The target is the acyl carrier protein of Mesomycoplasma hyorhinis, one of the small proteins that hold growing acyl chains. The site spans two helical stretches and neighboring loops, mixing hydrophobic side chains with acidic ones. The binder is a nanobody, and numbering is sequential along each chain. All structures and binding changes here come from a prediction model, and none is measured.

Target: MKKLIYDKLKSYSNKSIHDDSDIYSIGLDSLDFVELITELEEKYNIEITDEELLKAKTVKDVIDLVESKVKK

Starting nanobody: QVQLVESGGGSVQAGGSLRLSCAASGRFFLLSQMAWFRQAPGKERENVAVIDHDGSSRYYAESVKGRFTISRDNAKNTVYLQMNSLKPEDTAVYYCAADWYRETLELGEEEFDYWGQGTQVTVSS

Computed backbone of the complex, before any changes:
Amino acid sequence: MKKLIYDKLKSYSNKSIHDDSDIYSIGLDSLDFVELITELEEKYNIEITDEELLKAKTVKDVIDLVESKVKK
Amino acid sequence: QVQLVESGGGSVQAGGSLRLSCAASGRFFLLSQMAWFRQAPGKERENVAVIDHDGSSRYYAESVKGRFTISRDNAKNTVYLQMNSLKPEDTAVYYCAADWYRETLELGEEEFDYWGQGTQVTVSS
């Protein structure tokens, strides 16, 4: 899943992206972010709340959030 | 994907007040800054007010400062525009818009990806 997230982020942004990159500063527009989150939910059959997404500040935070949902 | 529906428009005499509501349905409202835009006949659409995702920052166009107030109720997924001391120049279709929140407010219409259908406000002299 980490590779999938990075591949999608790189398709949306020309910026260098790594674990500590701030989600809000890497150049995603709102449609790209919605698409990413929706694809992750469908692929892994998980549900991510808006409150959980608001707390995720970095690329690492998003990866950790998804992993935590899948492990259950 | 957030879906936006405006309400509360209508006709009012100059000096009157109206309160517009924008109901958001779907997901990601808590992640969005919200705005009101308006378009008068024959004019380009213009920014009226913007509010950050948590309500901590607000912007108002100079022509409405002191008369209009933007607010949001995140528990109800709703944004409001309280319009006081209305003037005939305020006559327009008012649109609610949403965009991904950022460190600073977005003012240009091209920055907003989600739009309502609009509600007519008419202020007679």
């Amino acid at each position: 899943m980490k590779k999938l997230i990075y591949d999608k982020l790189k398709s949306y942004s020309n910026k260098s992206i790594h674990d500590d990159s701030d989600i809000y500063s890497i150049g995603l527009d709102s449609l790209d972010f919605v698409e990413l989150i929706t694809e992750l939910e469908e692929k892994y059959n998980i549900e991510i709340t808006d409150e959980e997404l608001l707390k995720a500040k970095t690329v690492k935070d998003v990866i950790d959030l998804v992993e935590s949902k899948v492990k259950k | 994907q957030v879906q936006l529906v405006e309400s509360g428009g209508g006709s009012v005499q100059a000096g009157g007040s109206l309160r517009l509501s924008c109901a958001a349905s779907g997901r990601f409202f808590l992640l969005s800054q919200m705005a009101w835009f308006r378009q008068a006949p024959g004019k380009e659409r213009e920014n009226v007010a913007v509010i950050d995702h948590d309500g901590s920052s607000r912007y108002y166009a100079e022509s409405v400062k002191g008369r209009f107030t933007i607010s949001r109720d995140n528990a109800k997924n709703t944004v409001y525009l309280q319009m006081n001391s209305l003037k005939p120049e305020d006559t327009a279709v008012y649109y609610c818009a949403a965009d991904w929140y950022r460190e600073t407010l977005e003012l240009g219409e091209e920055e907003f990806d989600y739009w309502g259908q609009g509600t007519q406000v008419t202020v007679s002299s």

## Trial 1

Trp100Leu and Tyr101Met alter CDR3 of the starting nanobody, which has no reliable pose from which to read contacts. Given both replacements, it is predicted to bind better, and this becomes the baseline. Leu100 lies against the target's Tyr24, Ser30 and Phe33, its backbone hydrogen-bonding to Ser30, while Met101 meets target Tyr24 and Leu54. Slimmer, flexible side chains may settle among these rings more easily.

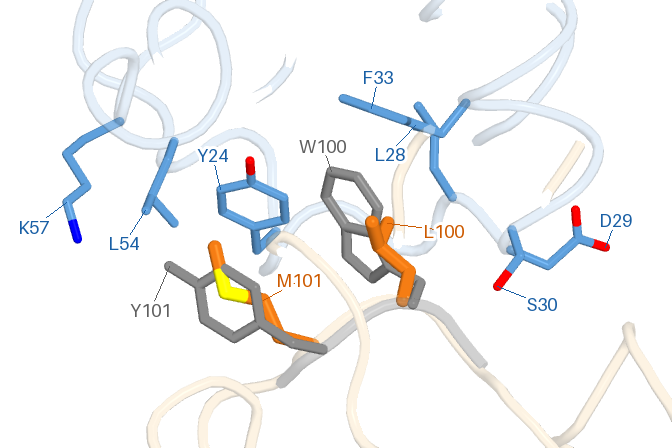
Trp100Leu and Tyr101Met near target Tyr24, Ser30, Phe33 and Leu54, with old side chains gray, new ones orange and target residues blue. In every panel, a dashed line is a polar contact in that particular model; the text counts only contacts that most of the models share.

## Trial 2

Phe28Val and Phe29Met remove two CDR1 rings. Phe28 rests on the target's Phe33, Val34, Ile37 and Leu53, with a backbone hydrogen bond to Asp50, which Phe29 only grazes. With these made, predicted recognition deteriorates sharply, and no dependable pose remains. Valine is probably too short to cover that patch, though either replacement could be responsible.

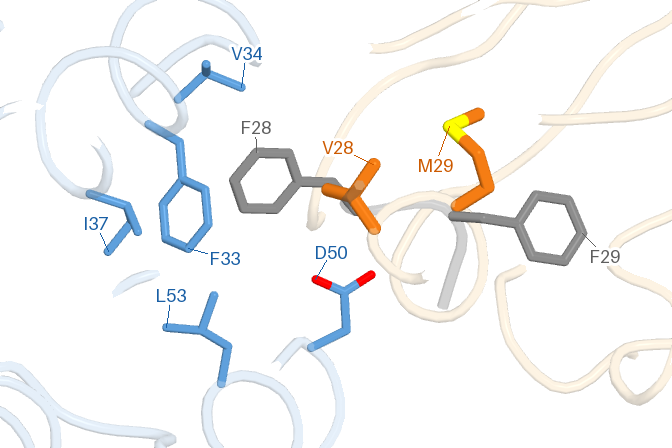
Phe28Val and Phe29Met, overlaid on the earlier pose, with target Phe33, Val34, Ile37, Asp50 and Leu53.

## Trial 3

Leu30Ile and Leu31Phe also fall in CDR1. Leu30 leans on the target's Asp50 and Glu51, and Leu31 on its Phe33, Leu53 and Leu54. The pair is predicted to bind more loosely than the baseline, and the pose becomes uncertain. Both side chains stay hydrophobic, so I suspect shape.

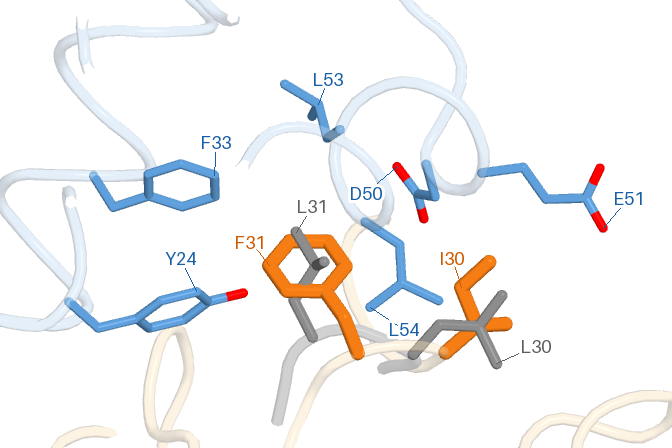
Leu30Ile and Leu31Phe beside target Phe33, Asp50, Glu51, Leu53 and Leu54.

## Trial 4

Glu103Gln and Tyr114Gln change CDR3. Glu103 hydrogen-bonds to the target's Ser25, near the like charge of its Asp22, while Tyr114 covers target Ser30 and Leu31. Given both, the nanobody is expected to bind about as before, and the baseline stands. Gln103 keeps the hydrogen bond without the repulsion, and Gln114 has no lasting contact. The binder's Asp113 trades packing for another hydrogen bond to target Ser30. These effects may cancel, or each may be small.

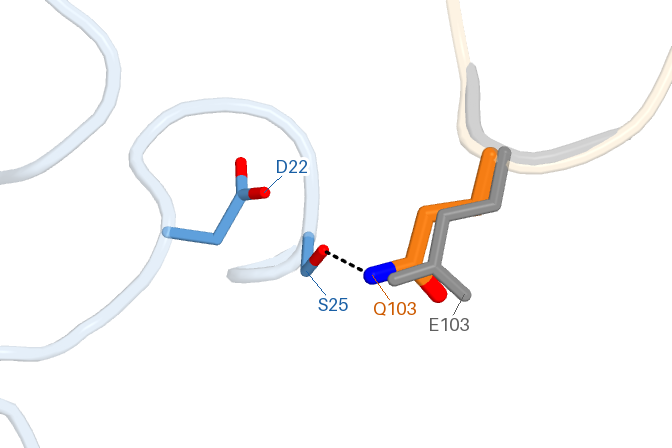
Glu103Gln with target Asp22 and Ser25.

## Trial 5

Phe29His replaces the CDR1 ring that merely brushes the target's Asp50. With this one change, predicted recognition deteriorates greatly, and the model cannot place the nanobody reliably. So light a contact does not explain the loss. Phe29 may support the loop from within, a job less suited to polar histidine.

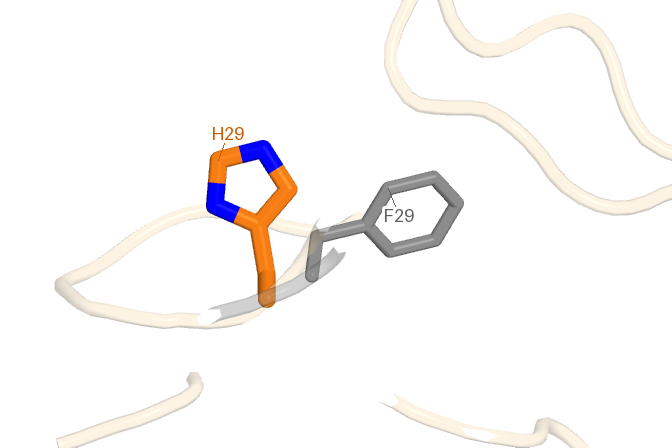
Phe29His, with no target residue near enough to draw.

## Trial 6

Arg102Ser shortens a CDR3 residue that hydrogen-bonds to the backbone of the target's Leu28. The variant comes out looser than the baseline in prediction, with no settled pose. Serine presumably cannot reach that backbone, and it gives up a positive charge beside an acidic protein.

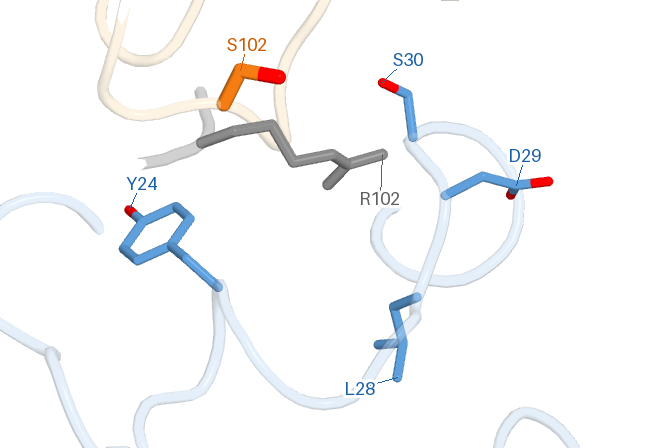
Arg102Ser with target Tyr24, Leu28, Asp29 and Ser30.

## Trial 7

Arg27Leu and Asp113Ser each remove a charge. In CDR1, Arg27 forms a salt bridge with the target's Glu41 and a hydrogen bond to its Ile48 backbone. In CDR3, Asp113 sits near target Asp29, touches Ser30 and Leu31, and hydrogen-bonds to the Ser30 backbone. Given both, the nanobody is predicted to bind far worse and has no reliable pose. Leucine can make neither of the arginine's bonds, a plausible cause, although serine may share the blame.

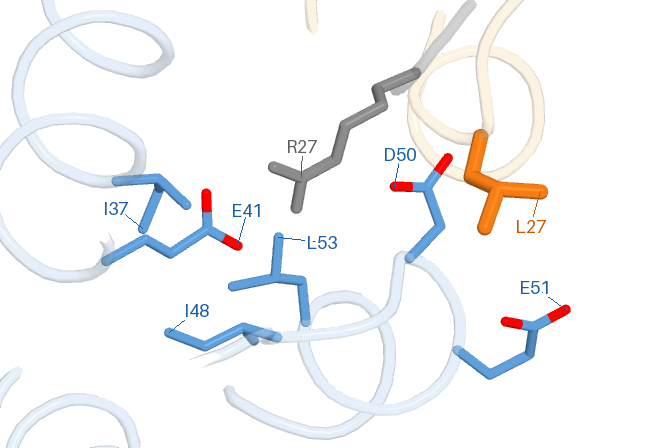
Arg27Leu, overlaid on the earlier pose, with target Glu41, Ile48 and Asp50.

## Trial 8

Arg27Phe, Phe29Tyr and Leu31Trp make CDR1 more aromatic. Arg27 holds the target's Glu41 and Ile48, Phe29 skims its Asp50, and Leu31 meets its Phe33, Leu53 and Leu54. With all three made, predicted recognition falls steeply, and no convincing pose survives. The salt bridge is again impossible, and the added bulk may crowd the loop.

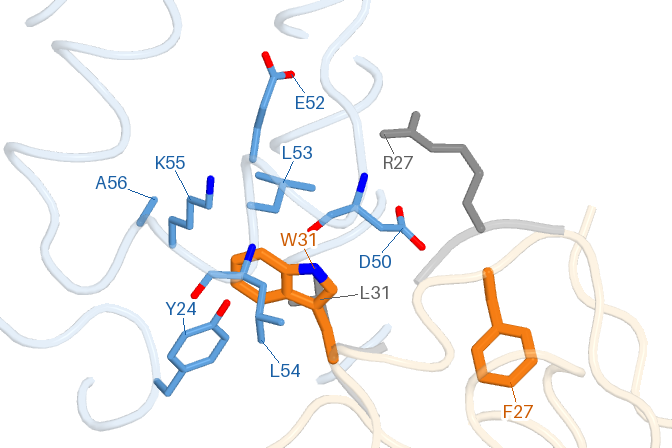
Arg27Phe and Leu31Trp, overlaid on the earlier pose, with target Tyr24, Asp50, Leu53 and Leu54.

## Trial 9

Leu31Phe now comes alone, at the leucine lying against the target's Phe33, Leu53 and Leu54. Modelled binding is looser than the baseline's, and the placement is uncertain. This replacement could therefore account for trial 3 by itself. Perhaps the loop, as it stands, cannot seat the ring.

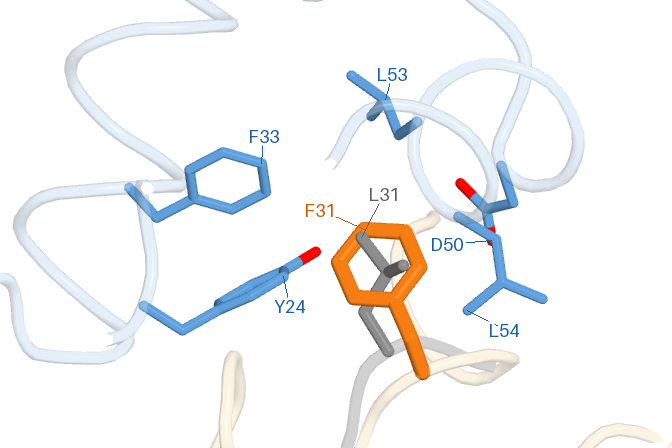
Leu31Phe among target Tyr24, Phe33, Asp50, Leu53 and Leu54.

## Trial 10

Leu31Phe is paired with Ser32Trp. Leu31 touches the target's Phe33, Leu53 and Leu54, while Ser32 has no consistent partner. Given both, the nanobody is predicted to bind better, and this is the new baseline. Phe31 keeps the leucine's contacts and adds target Tyr24 and Asp50, while Trp32 lies over target Ser30 and Val34. Since Leu31Phe alone loses ground, the tryptophan makes the difference, probably by covering more surface and steadying the neighboring ring.

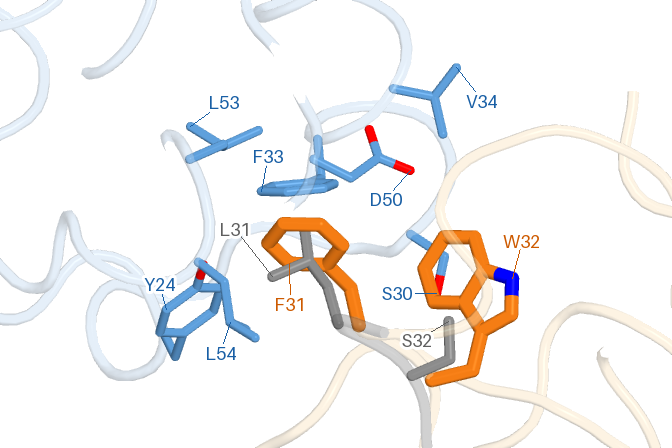
Leu31Phe and Ser32Trp with target Tyr24, Ser30, Phe33, Val34, Leu53 and Leu54.

## Trial 11

Met101Pro changes a CDR3 residue that now touches only the target's Tyr24. With proline there, predicted recognition deteriorates severely, leaving no trustworthy pose. Proline has little reach and restricts the backbone, so it may displace the binder's Leu100 and Arg102 as well.

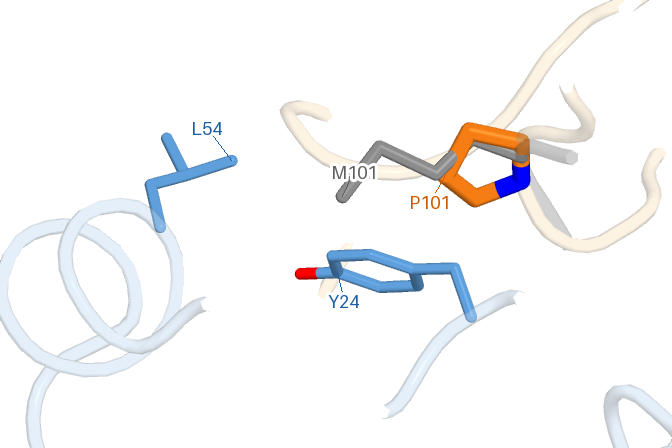
Met101Pro with target Tyr24 and Leu54.

## Trial 12

Arg27Lys, Phe31Ser and Asp113Glu come together. Arg27 now bridges to the target's Asp50 as well as Glu41, Phe31 touches its Tyr24, Phe33, Asp50, Leu53 and Leu54, and Asp113 hydrogen-bonds to its Ser30. The prediction is looser binding than the baseline. Lys27 keeps target Glu41 and the Ile48 backbone but loses Asp50, and Ser31 retains only Phe33. Glu113 rests on target Ser30 and Leu31 without the hydrogen bonds. Any of these losses could contribute.

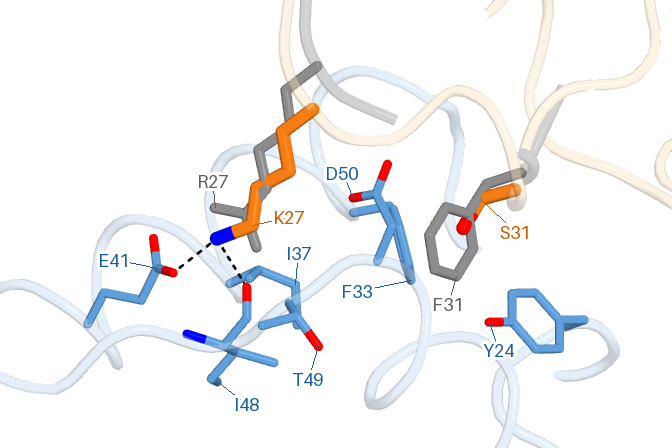
Arg27Lys and Phe31Ser with target Tyr24, Phe33, Glu41, Ile48 and Asp50.

## Trial 13

Ser56Gly in CDR2 joins Gly108Arg and Phe112Tyr in CDR3, all at positions without stable target contacts. Given the three, the nanobody is predicted to bind better, and all enter the baseline. The new residues stay off the target too. Elsewhere, the binder's Trp32 reaches target Phe33, its Leu100 reaches Asp29 and its Asp99 bonds to the Ser30 backbone, while Arg27 and Phe28 shed some contacts. The cause is unclear, though loop shape or added positive charge could matter.

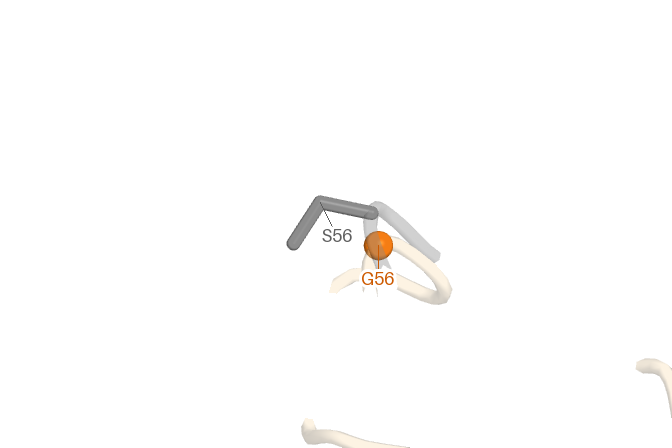
Ser56Gly, with no target residue within drawing range.

## Trial 14

Leu30Asp and Phe31Met alter two CDR1 residues that now share the target's Leu54, with Phe31 also meeting its Tyr24, Phe33, Asp50 and Leu53. With both made, predicted recognition drops heavily, and the pose is no longer dependable. Aspartate brings negative charge to a leucine flanked by acids, and methionine lacks the ring's flat face. Either could hurt.

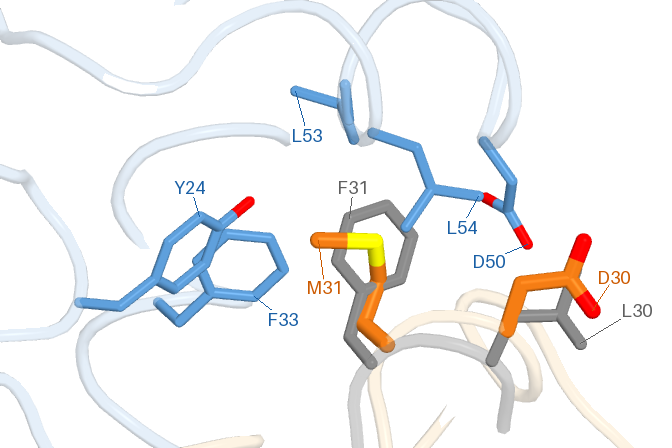
Leu30Asp and Phe31Met with target Tyr24, Phe33, Asp50, Leu53 and Leu54.

## Trial 15

Glu103Asp shortens the side chain that touches and hydrogen-bonds to the target's Ser25. In prediction it is about indistinguishable from the baseline, which stays. Asp103 only grazes that serine, suggesting the hydrogen bond is worth little.

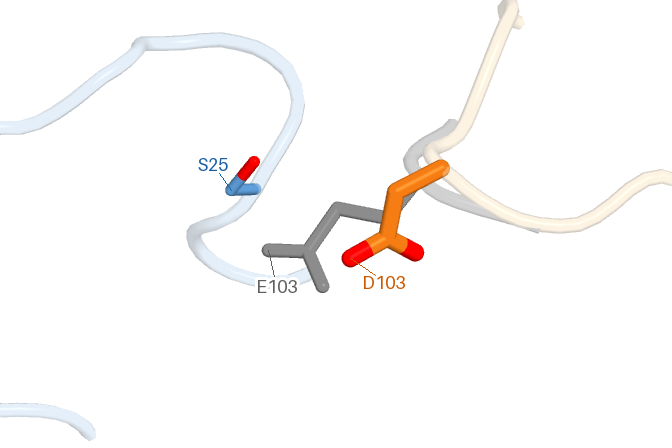
Glu103Asp beside target Ser25.

## Trial 16

Leu30Phe and Glu103Asn replace the residues touching the target's Leu54 and Ser25, respectively. Given both, the nanobody is expected to bind far worse. Phe30 still meets target Leu54, and Asn103 skims target Asp22, Tyr24 and Ser25. The binder's Asp99 and Asp113 also lose hydrogen bonds to target Ser30. Position 103 has been tolerant, so I suspect the bulkier Phe30 shifts the fit, but neither is tested alone.

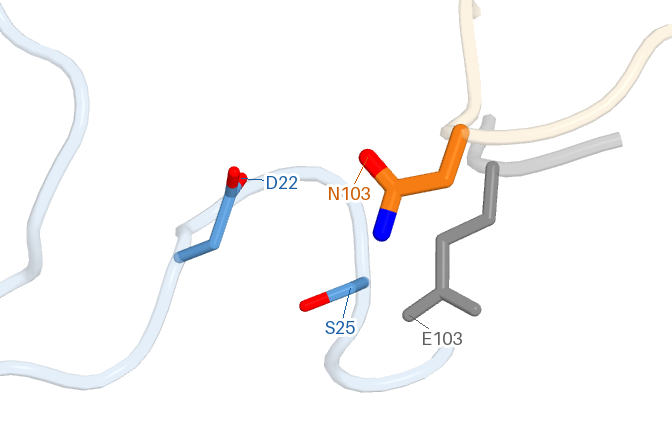
Glu103Asn with target Asp22 and Ser25.

## Trial 17

Phe31Leu restores the original residue where the ring touches the target's Tyr24, Phe33, Asp50, Leu53 and Leu54. With leucine back, predicted recognition deteriorates greatly. Leu31 misses target Tyr24 and Asp50. The binder's Arg27 loses its bridge to Asp50 and its Trp32 leaves Phe33, and new backbone bonds to Asp50 apparently do not compensate. Set beside trial 9, this suggests that the ring's value depends on its surroundings, probably Trp32.

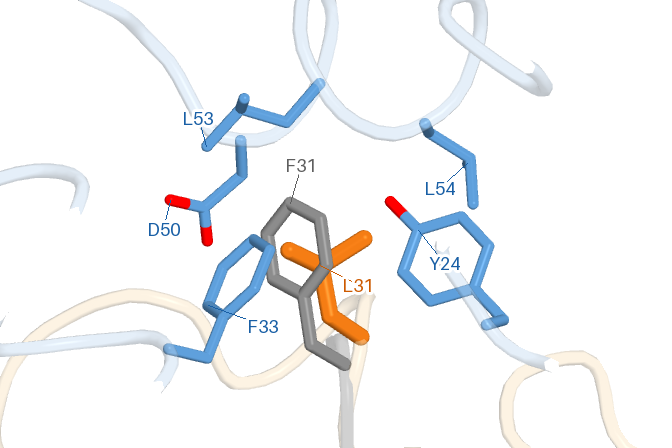
Phe31Leu among target Tyr24, Phe33, Asp50, Leu53 and Leu54.

## Trial 18

Asp99Arg reverses the charge of a CDR3 residue that hydrogen-bonds to the side chain and backbone of the target's Ser30. The variant is predicted to be tighter and becomes the baseline. Arg99 scarcely reaches that serine, but the binder's Leu100 regains its backbone bond to it and Phe28 picks up target Thr38. The binder's Glu103 lets go of target Ser25, and its Trp32 of Phe33. No new salt bridge appears, so the gain may reflect general attraction to an acidic surface.

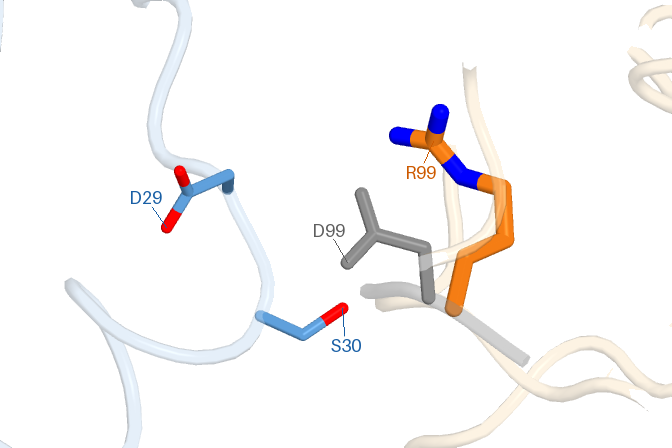
Asp99Arg with target Asp29 and Ser30.

## Trial 19

Trp32Asn puts a small polar side chain in place of the ring covering the target's Ser30 and Val34. Given this replacement, the nanobody is predicted to bind much worse. Asn32 hydrogen-bonds to target Ser30, but the binder's Phe28 slides toward that serine and off target Phe33, Ile37 and Thr38. The tryptophan's bulk seems to keep Phe28 on its hydrophobic patch.

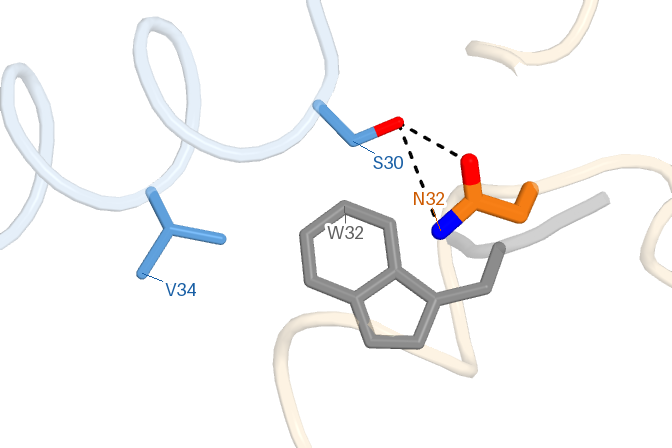
Trp32Asn with target Ser30 and Val34.

## The resulting design

The best design is that of trial 18, carrying Leu31Phe, Ser32Trp, Ser56Gly, Asp99Arg, Trp100Leu, Tyr101Met, Gly108Arg and Phe112Tyr. It is predicted to bind far better than the start, with moderate confidence in the interface.

Final nanobody: QVQLVESGGGSVQAGGSLRLSCAASGRFFLFWQMAWFRQAPGKERENVAVIDHDGGSRYYAESVKGRFTISRDNAKNTVYLQMNSLKPEDTAVYYCAARLMRETLELREEEYDYWGQGTQVTVSS

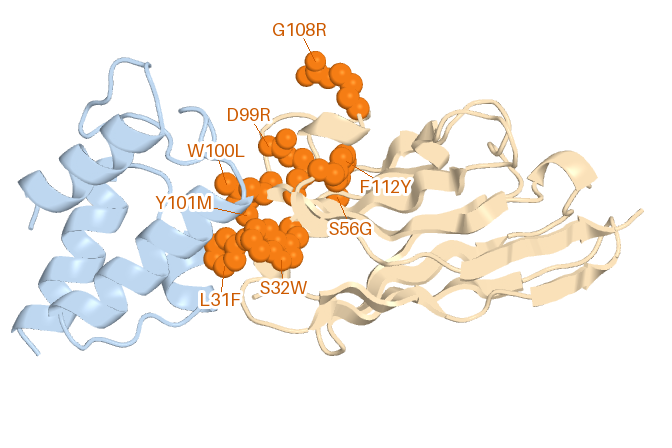
The final complex, with the target pale blue, the binder pale orange and side chains that differ from the start as orange spheres.

The predictions favor three aromatic residues in the binder's CDR1. Phe28 covers the target's Phe33, Val34, Ile37 and Thr38, Phe31 reaches from its Tyr24 to Leu54, and Trp32 lies over its Ser30 and Val34. The last two are best introduced together. Beside them, the binder's Arg27 pairs with target Glu41 and Asp50, Leu30 meets target Leu54, and Phe29 appears to matter despite minimal contact.

In CDR3, the favored arrangement has hydrophobic Leu100 and Met101 against target Tyr24, Asp113 hydrogen-bonding to target Ser30, and arginines at 99 and 102. Binder positions 103 and 114 seem more forgiving.

The predictions argue against shrinking the CDR1 rings, histidine at 29, proline at 101 and serine at 102. Less certainly, since those replacements came with others, they also discourage removing the charge at 27 or putting an acid or a ring at 30.